Designing a minibinder against ferrous iron transport protein A

The target is ferrous iron transport protein A from Clostridium, a small protein involved in bacterial iron uptake.

Target sequence: MNILPLNFFVEGESGIVEELKVDNTLFQRLSSMGLNKGAILKVVKNDLGPLIVALGGNRIAVERKIAHRIMLEPSSLSYE

The site spans a strand running from Asn58 to Val62, neighbouring strand residues such as Lys45 and Ile52, and helical segments bearing Arg29, Leu30, Met33, Lys65 and Ile66. The binder has 73 residues.

Starting binder sequence: NNPNSDKEETIIQYRKAYVGNKPHVKFKIQGDHPYPENLVGKDFIITWEEFEKIARKLGVSDSMLKAIREHLQ

Predicted structure:
């Protein structure tokens, strides 16, 4: 399985968070949103601008420069 | 770290909400945002207009606001 940055995912694809290449402040913010290792993200919007992902009934809008630092393992599985 | 990076908001967690049939934005101010302490941790259910005003003060870009607005449709 290849680990890819979030912005490589197309709309409708899902991935499992493997690593966050961010500083501690941003790491804590993402973790408080549930966006940490093991989280399952579904890409809702990925145009040339910011990405929108679905996580646990919420949406998270992320600038592309941050999306590059969110590393995911592609997943076609849906748990629950 | 540059002061510009502290003023720029690059991540917003939100969801759609409704007051009656009118669409609203539900979001929460968390973490180390430079916001009055009595607002941290509270859920806000506000109109798009008010959300946009707050988001701009937090340093959210026009492109991010456009993306969120388009998705709220």
């Amino acid at each position: 399985m290849n680990i890819l940055p979030l912005n490589f995912f197309v709309e409708g694809e899902s991935g499992i968070v493997e690593e966050l290449k961010v500083d501690n402040t941003l790491f804590q913010r993402l973790s408080s949103m549930g966006l940490n290792k093991g989280a399952i993200l579904k890409v809702v919007k990925n145009d040339l601008g910011p990405l929108i992902v679905a996580l646990g009934g919420n949406r998270i809008a992320v600038e592309r420069k941050i999306a590059h630092r969110i590393m995911l393992e592609p997943s076609s599985l849906s748990y629950e | 770290n540059n002061p510009n990076s502290d003023k720029e908001e690059t991540i917003i967690q939100y969801r759609k909400a409704y007051v009656g049939n009118k669409p609203h934005v539900k979001f929460k101010i968390q973490g180390d945002h430079p916001y009055p302490e009595n607002l941290v941790g509270k859920d806000f259910i506000i109109t798009w207009e008010e959300f946009e005003k707050i988001a701009r003060k937090l340093g959210v870009s026009d492109s991010m606001l456009k993306a969120i607005r388009e998705h709220l449709q």

Every structure and binding outcome here comes from computation, with no experimental measurement behind it. Each round edits the current lead, the best binder so far, and is compared with it. Residues belong to the binder unless marked as the target's.

Round 1. I11M and A67F are predicted to weaken binding, and neither is kept. They put a flexible methionine in the first strand and a bulky ring in the second helix. Neither the start nor this variant can be placed reliably on the target, so contacts offer no explanation.

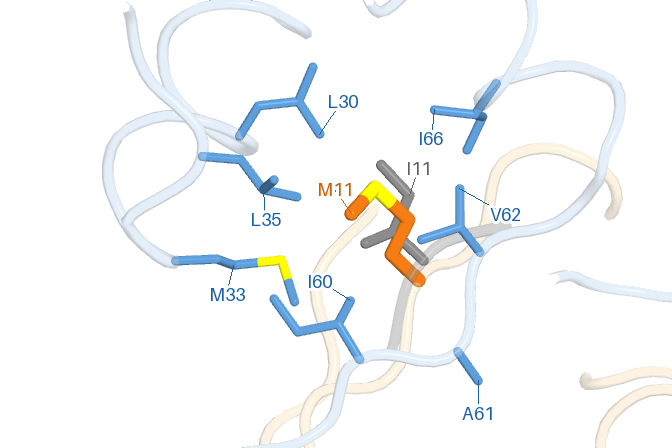
I11M near target Leu30, Met33, Val62 and Ile66, with the old side chain gray, the new one orange and target residues blue. Throughout, dashed lines are the polar contacts of just the one model drawn; some don't hold up in repeat predictions, and the text doesn't count them.

Round 2. With I68V and H71Y, predicted affinity is lower, so the start remains the current lead. Both sit in the second helix, where one shortens a hydrophobic side chain and the other enlarges a ring. The binder's placement is still too uncertain to show why.

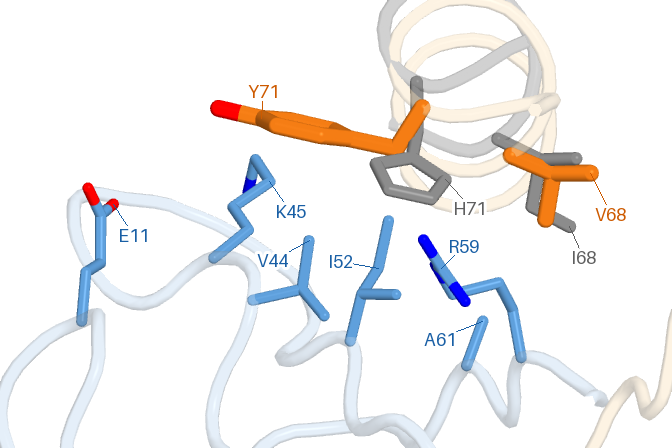
I68V and H71Y with target Lys45, Ile52, Arg59 and Ala61.

Round 3. R15S and S61K leave predicted binding about the same and are set aside. Ser15, in the first strand, grazes target Gly57 and Asn58, while loop residue Lys61 brushes target Glu63. Such marginal contacts probably add little, even between opposite charges.

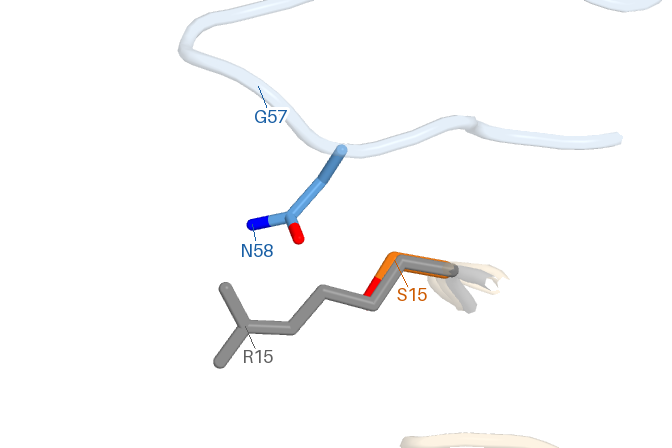
R15S beside target Gly57 and Asn58.

Round 4. A67V and H71D are predicted to stabilize the complex greatly, and this variant becomes the current lead. The second helix now has a defined place: Val67 rests against target Lys45, Pro50 and Ile52, while Asp71 meets target Ile52 and forms a salt bridge with target Arg59. An acid plausibly suits that arginine better than histidine or tyrosine does, though this round alone cannot separate the edits.

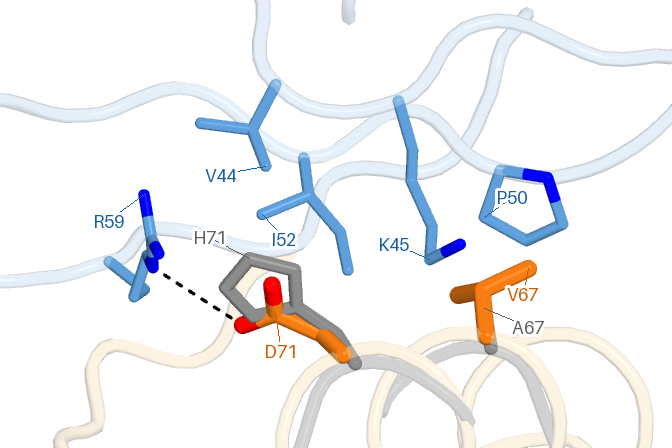
A67V and H71D with target Lys45, Pro50, Ile52 and Arg59.

Round 5. G31T and I46G make predicted binding much stronger, and both are carried forward. In the second strand, Thr31 gains a backbone hydrogen bond to target Arg29, where glycine had no lasting contact. Position 46, in the third strand, has no steady target partner before or after. Elsewhere, Lys28 settles against target Met33 and Gln30 against target Arg29, while Thr10 loses its contacts with target Glu63 and Ile66. The binder appears to shift to engage its second strand, and either edit could contribute.

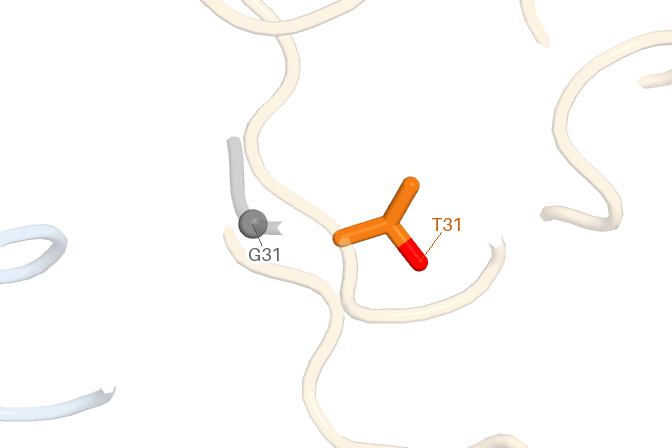
G31T, with the two binders superimposed and no target residue near enough to draw.

Round 6. E9D and I12E are predicted to be very harmful and are dropped. In the current lead, loop residue Glu9 forms a salt bridge with target Arg29, and Ile12 pairs backbone to backbone with target Ala61. The variant has no reliable placement. The shorter acid may miss the arginine, or glutamate may support the first strand less well than the beta-branched isoleucine.

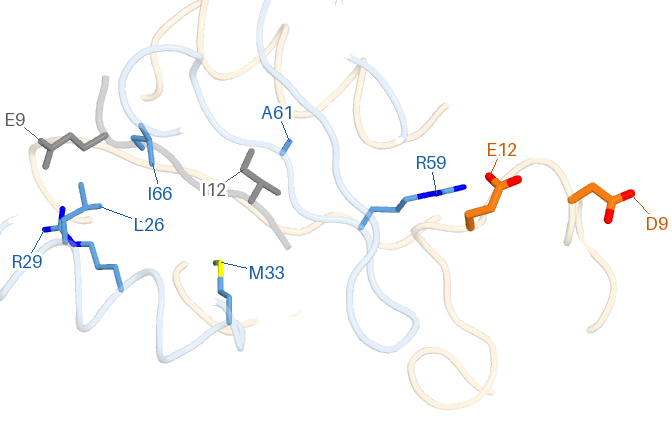
E9D and I12E overlaid on the earlier pose, with target Arg29, Met33 and Ala61.

Round 7. After R15K and V67A, predicted affinity is essentially unchanged, and the current lead stands. Lys15 loses the arginine's hydrogen bond to target Asn58, and Ala67 touches target Lys45 but no longer Pro50 or Ile52. Since returning to alanine seems to cost little, Asp71 is the likelier source of the gain in round 4.

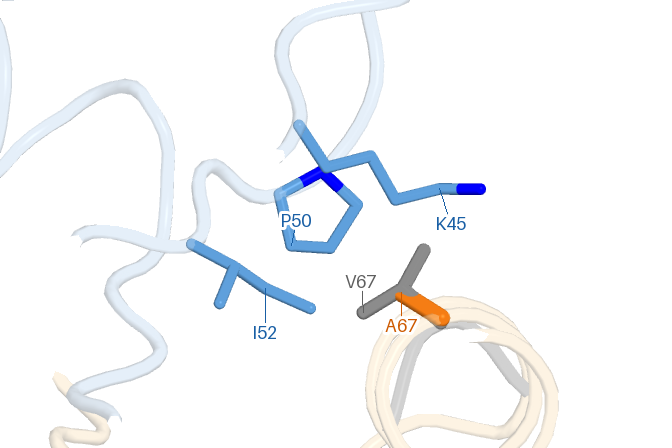
V67A with target Lys45, Pro50 and Ile52.

Round 8. The variant with E8Y and Y35D is predicted to bind more tightly and becomes the current lead. Both edits lie in loops. Glu8 only skimmed target Glu63, Lys65 and Ile66, whereas Tyr8 makes a backbone hydrogen bond to target Lys65, and Glu9 now leans on target Ile66. Position 35 has no persistent target contact either way. A better seated loop around Tyr8 may explain the gain, but an indirect effect of Asp35 remains possible.

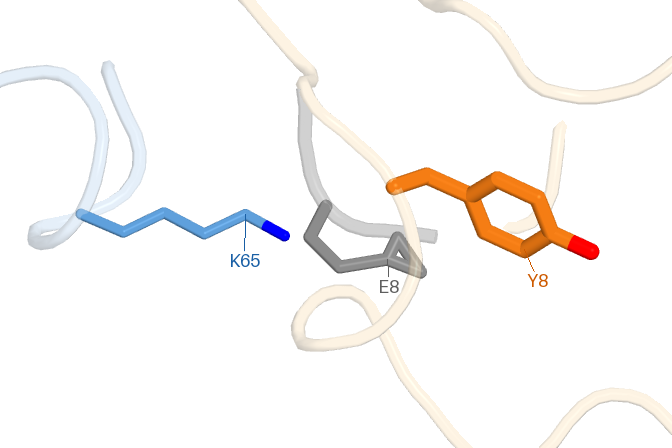
E8Y beside target Lys65.

Round 9. I12S and S61D are predicted to destabilize the complex severely, and both are discarded. Ile12 had paired with target Ala61 and Ser61 had lightly touched target Glu63, but the variant cannot be positioned with confidence. As in round 6, a polar residue at position 12 may undermine the strand. Asp61 could also repel the target glutamate.

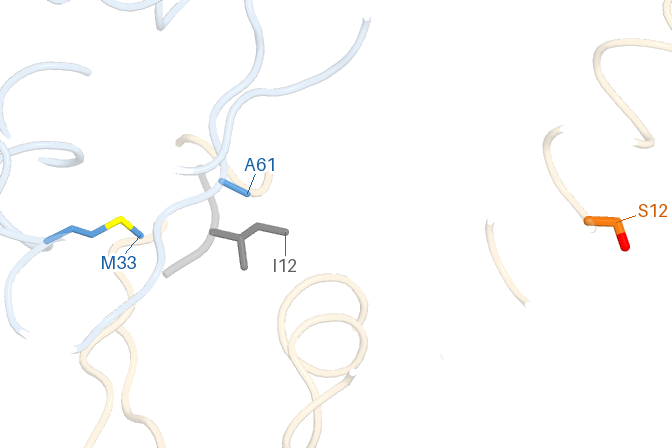
I12S overlaid on the earlier pose, with target Met33 and Ala61.

Round 10. D6L and Y14F are predicted to be harmless but bring no advantage, so neither is kept. Leu6 preserves the loop's backbone hydrogen bond to target Lys65, and Phe14 preserves the strand pairing with target Arg59. Its ring adds contact with target Ile52, Ile60 and Ala61, and Gln30 gains a hydrogen bond to target Arg29, while Ile11 loses target Val62. These changes may offset one another.

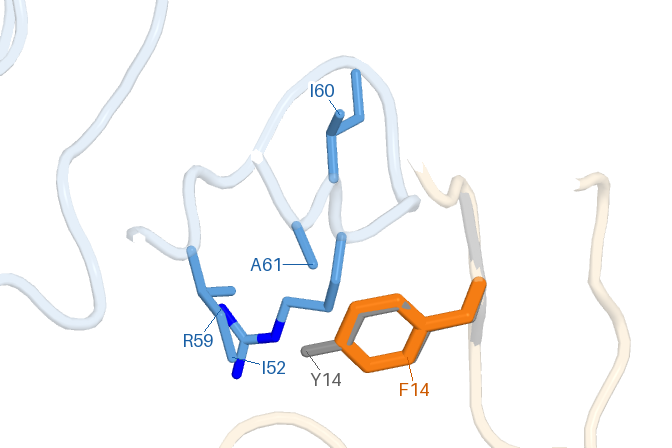
Y14F with target Ile52, Arg59, Ile60 and Ala61.

Round 11. For I11W and I12L, predicted affinity is far lower, and the current lead stays. Ile11 fits among target Leu30, Met33, Val62 and Ile66. Tryptophan touches these and also target Leu26 and Arg29, while Leu12 retains the backbone bond to target Ala61. The contacts alone do not explain the loss: the large ring may crowd the hydrophobic patch, or leucine may favor the strand less than isoleucine.

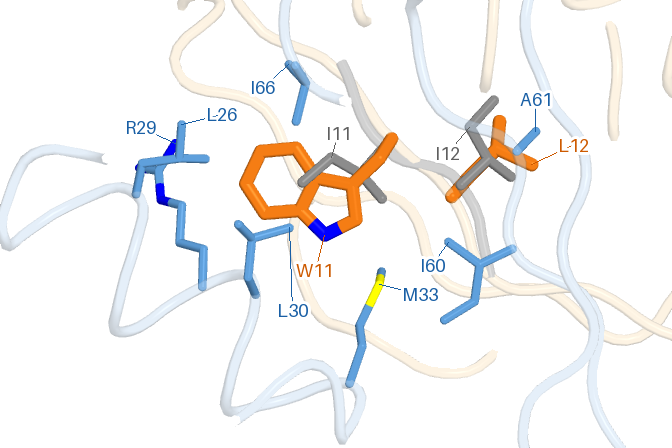
I11W and I12L with target Leu26, Leu30, Met33, Ala61 and Ile66.

Round 12. V25I and D32N make little difference to predicted binding and are not retained. Position 25, in the second strand, has no steady target contact with either side chain. Loop position 32 only grazes target Arg29, which may be why removing its charge is tolerated.

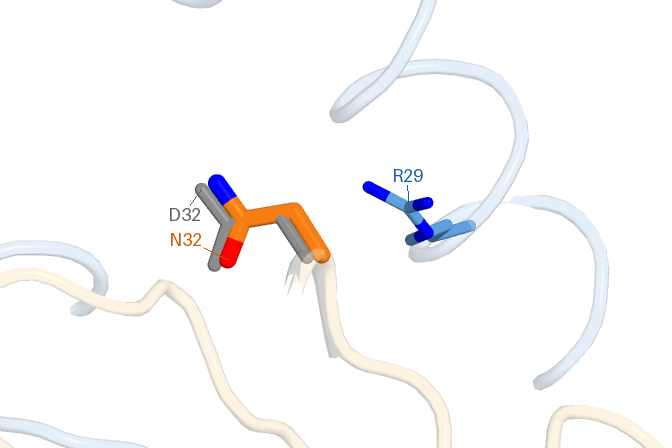
D32N beside target Arg29.

Round 13. With I68L and E70D, the complex is predicted to be about as stable, and the current lead is unchanged. Leu68 covers target Ala61 as isoleucine did. The shorter Asp70 loses the salt bridge to target Lys45, while Tyr14 gains contact with target Ile60. That bridge may be worth little, or its loss may be compensated.

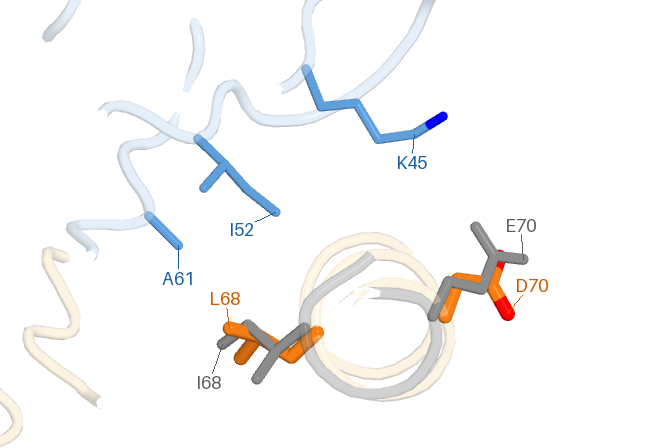
I68L and E70D with target Lys45, Ile52 and Ala61.

Round 14. S5E and Q30E are predicted to be neutral and are left out. Loop position 5 remains without a steady target partner. Glu30 still lies against target Arg29 and Met33, but trades a hydrogen bond to target Ser32 for a salt bridge with that arginine, while Lys28 gains a bond to the serine's backbone. The polar contacts seem to be exchanged at similar value.

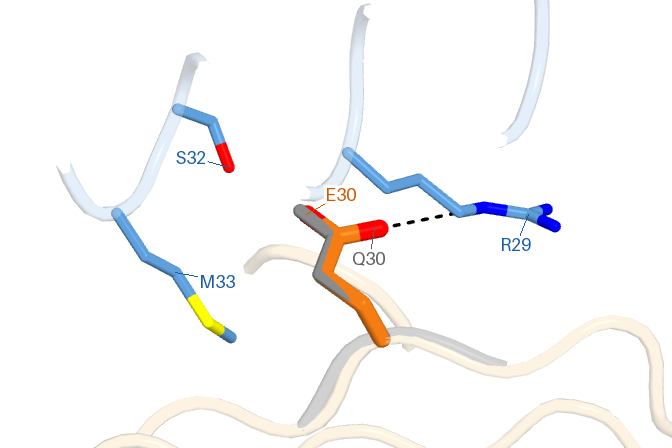
Q30E with target Arg29, Ser32 and Met33.

Round 15. Q13Y and Y14K give much weaker predicted binding and are rejected. Gln13 lay across target Met33, Asn58 and Ile60, but Tyr13 keeps only the asparagine, adding a hydrogen bond to it. Lys14 retains backbone pairing and packing with target Arg59, yet brings like charges together. Packing is also lost between Ile11 and target Val62, Lys28 and target Met33, and Asp71 and target Arg59. Poor ring fit, repulsion or both may loosen the interface.

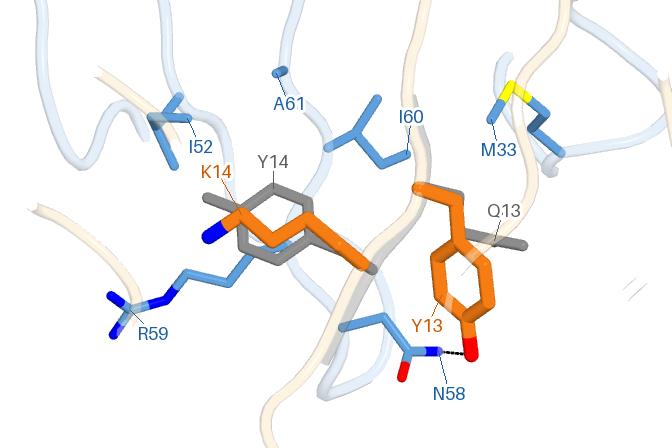
Q13Y and Y14K with target Met33, Asn58, Arg59 and Ile60.

Round 16. Q13R and Y14F hold predicted affinity about level, so the current lead remains. Arg13 keeps glutamine's contacts with target Met33, Asn58 and Ile60. Phe14 stays paired with target Arg59 and reaches target Ile52, and Lys28 bonds to the backbone of target Ser32. Set beside round 15, this suggests that a long, flexible side chain suits position 13 and an aromatic one suits position 14.

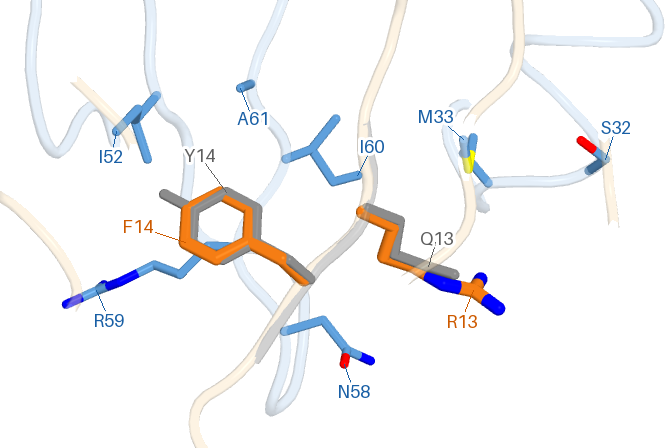
Q13R and Y14F with target Met33, Ile52, Asn58, Arg59 and Ile60.

Round 17. K7D and E9D are predicted to have little effect and are not adopted. Loop position 7 still just brushes target Lys65. Asp9 keeps contact with target Ile66 and adds a salt bridge to target Lys65, perhaps too exposed to water to help much. Tolerance of E9D points toward I12E as the problem in round 6, although the loop has changed since then.

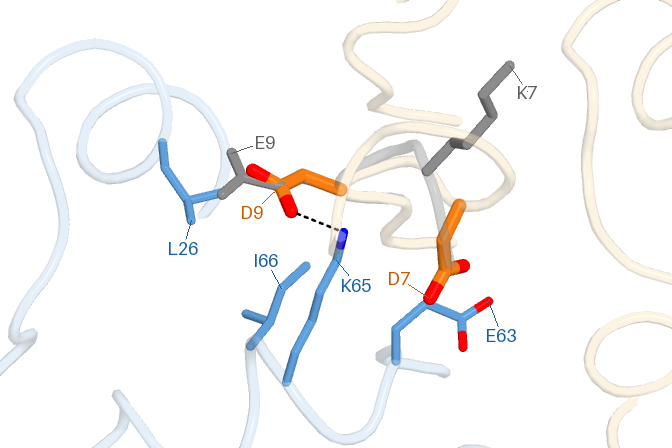
K7D and E9D with target Glu63, Lys65 and Ile66.

Round 18. The variant with K28M and D71E is predicted to bind about as tightly and does not replace the current lead. Met28 lies against target Met33 as lysine did, suggesting that this contact needs no charge. Glu71 preserves the packing and the salt bridge with target Arg59 and also reaches target Val44. Tyr14 gains target Ile52 and Gln30 bonds to target Arg29, while Ile11 loses target Val62. Either acid appears to serve at position 71.

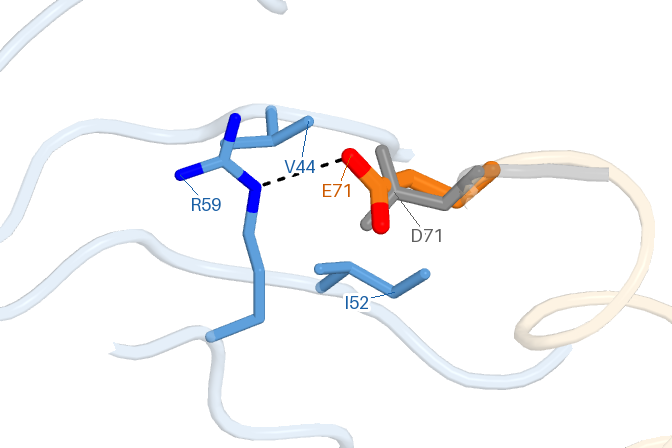
D71E with target Val44, Ile52 and Arg59.

The best design overall comes from round 8. It carries E8Y, G31T, Y35D, I46G, A67V and H71D, has a confidently modelled interface, and is predicted to bind far more tightly than the start.

Final binder sequence: NNPNSDKYETIIQYRKAYVGNKPHVKFKIQTDHPDPENLVGKDFIGTWEEFEKIARKLGVSDSMLKVIREDLQ

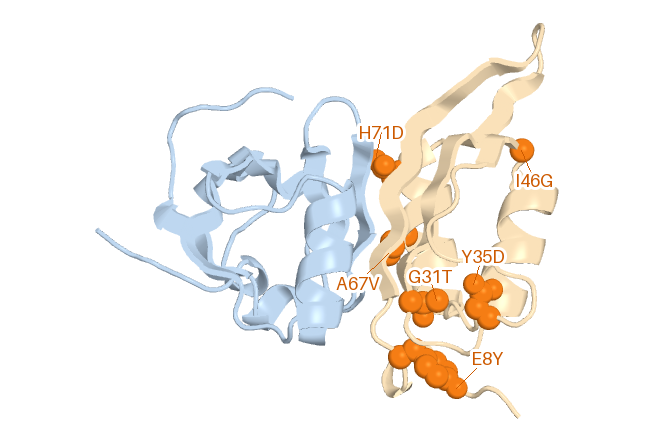
The final complex, with the target pale blue, the binder pale orange and side chains that differ from the start as orange spheres.

Against this target, the predictions favor a binder strand whose positions 12 and 14 pair backbone to backbone with target Ala61 and Arg59. They favor isoleucine at 11, in the hydrophobic patch of target Leu30, Met33, Val62 and Ile66, followed by isoleucine at 12, glutamine or arginine at 13, and tyrosine or phenylalanine at 14. In the second helix, they favor an acid at 71 facing target Arg59, alongside aliphatic packing from Met64 and position 68 near target Ala61. Backbone hydrogen bonds from Thr31 to target Arg29 and from Tyr8 to target Lys65 accompany further predicted gains, while extra salt bridges at the edges bring no clear benefit.

The main thing to avoid is disturbing the pairing strand. Every large predicted loss involves replacing Ile12, once together with tryptophan at 11, or combining tyrosine at 13 with lysine at 14. Because the edits come in pairs, these preferences for individual side chains remain inferences.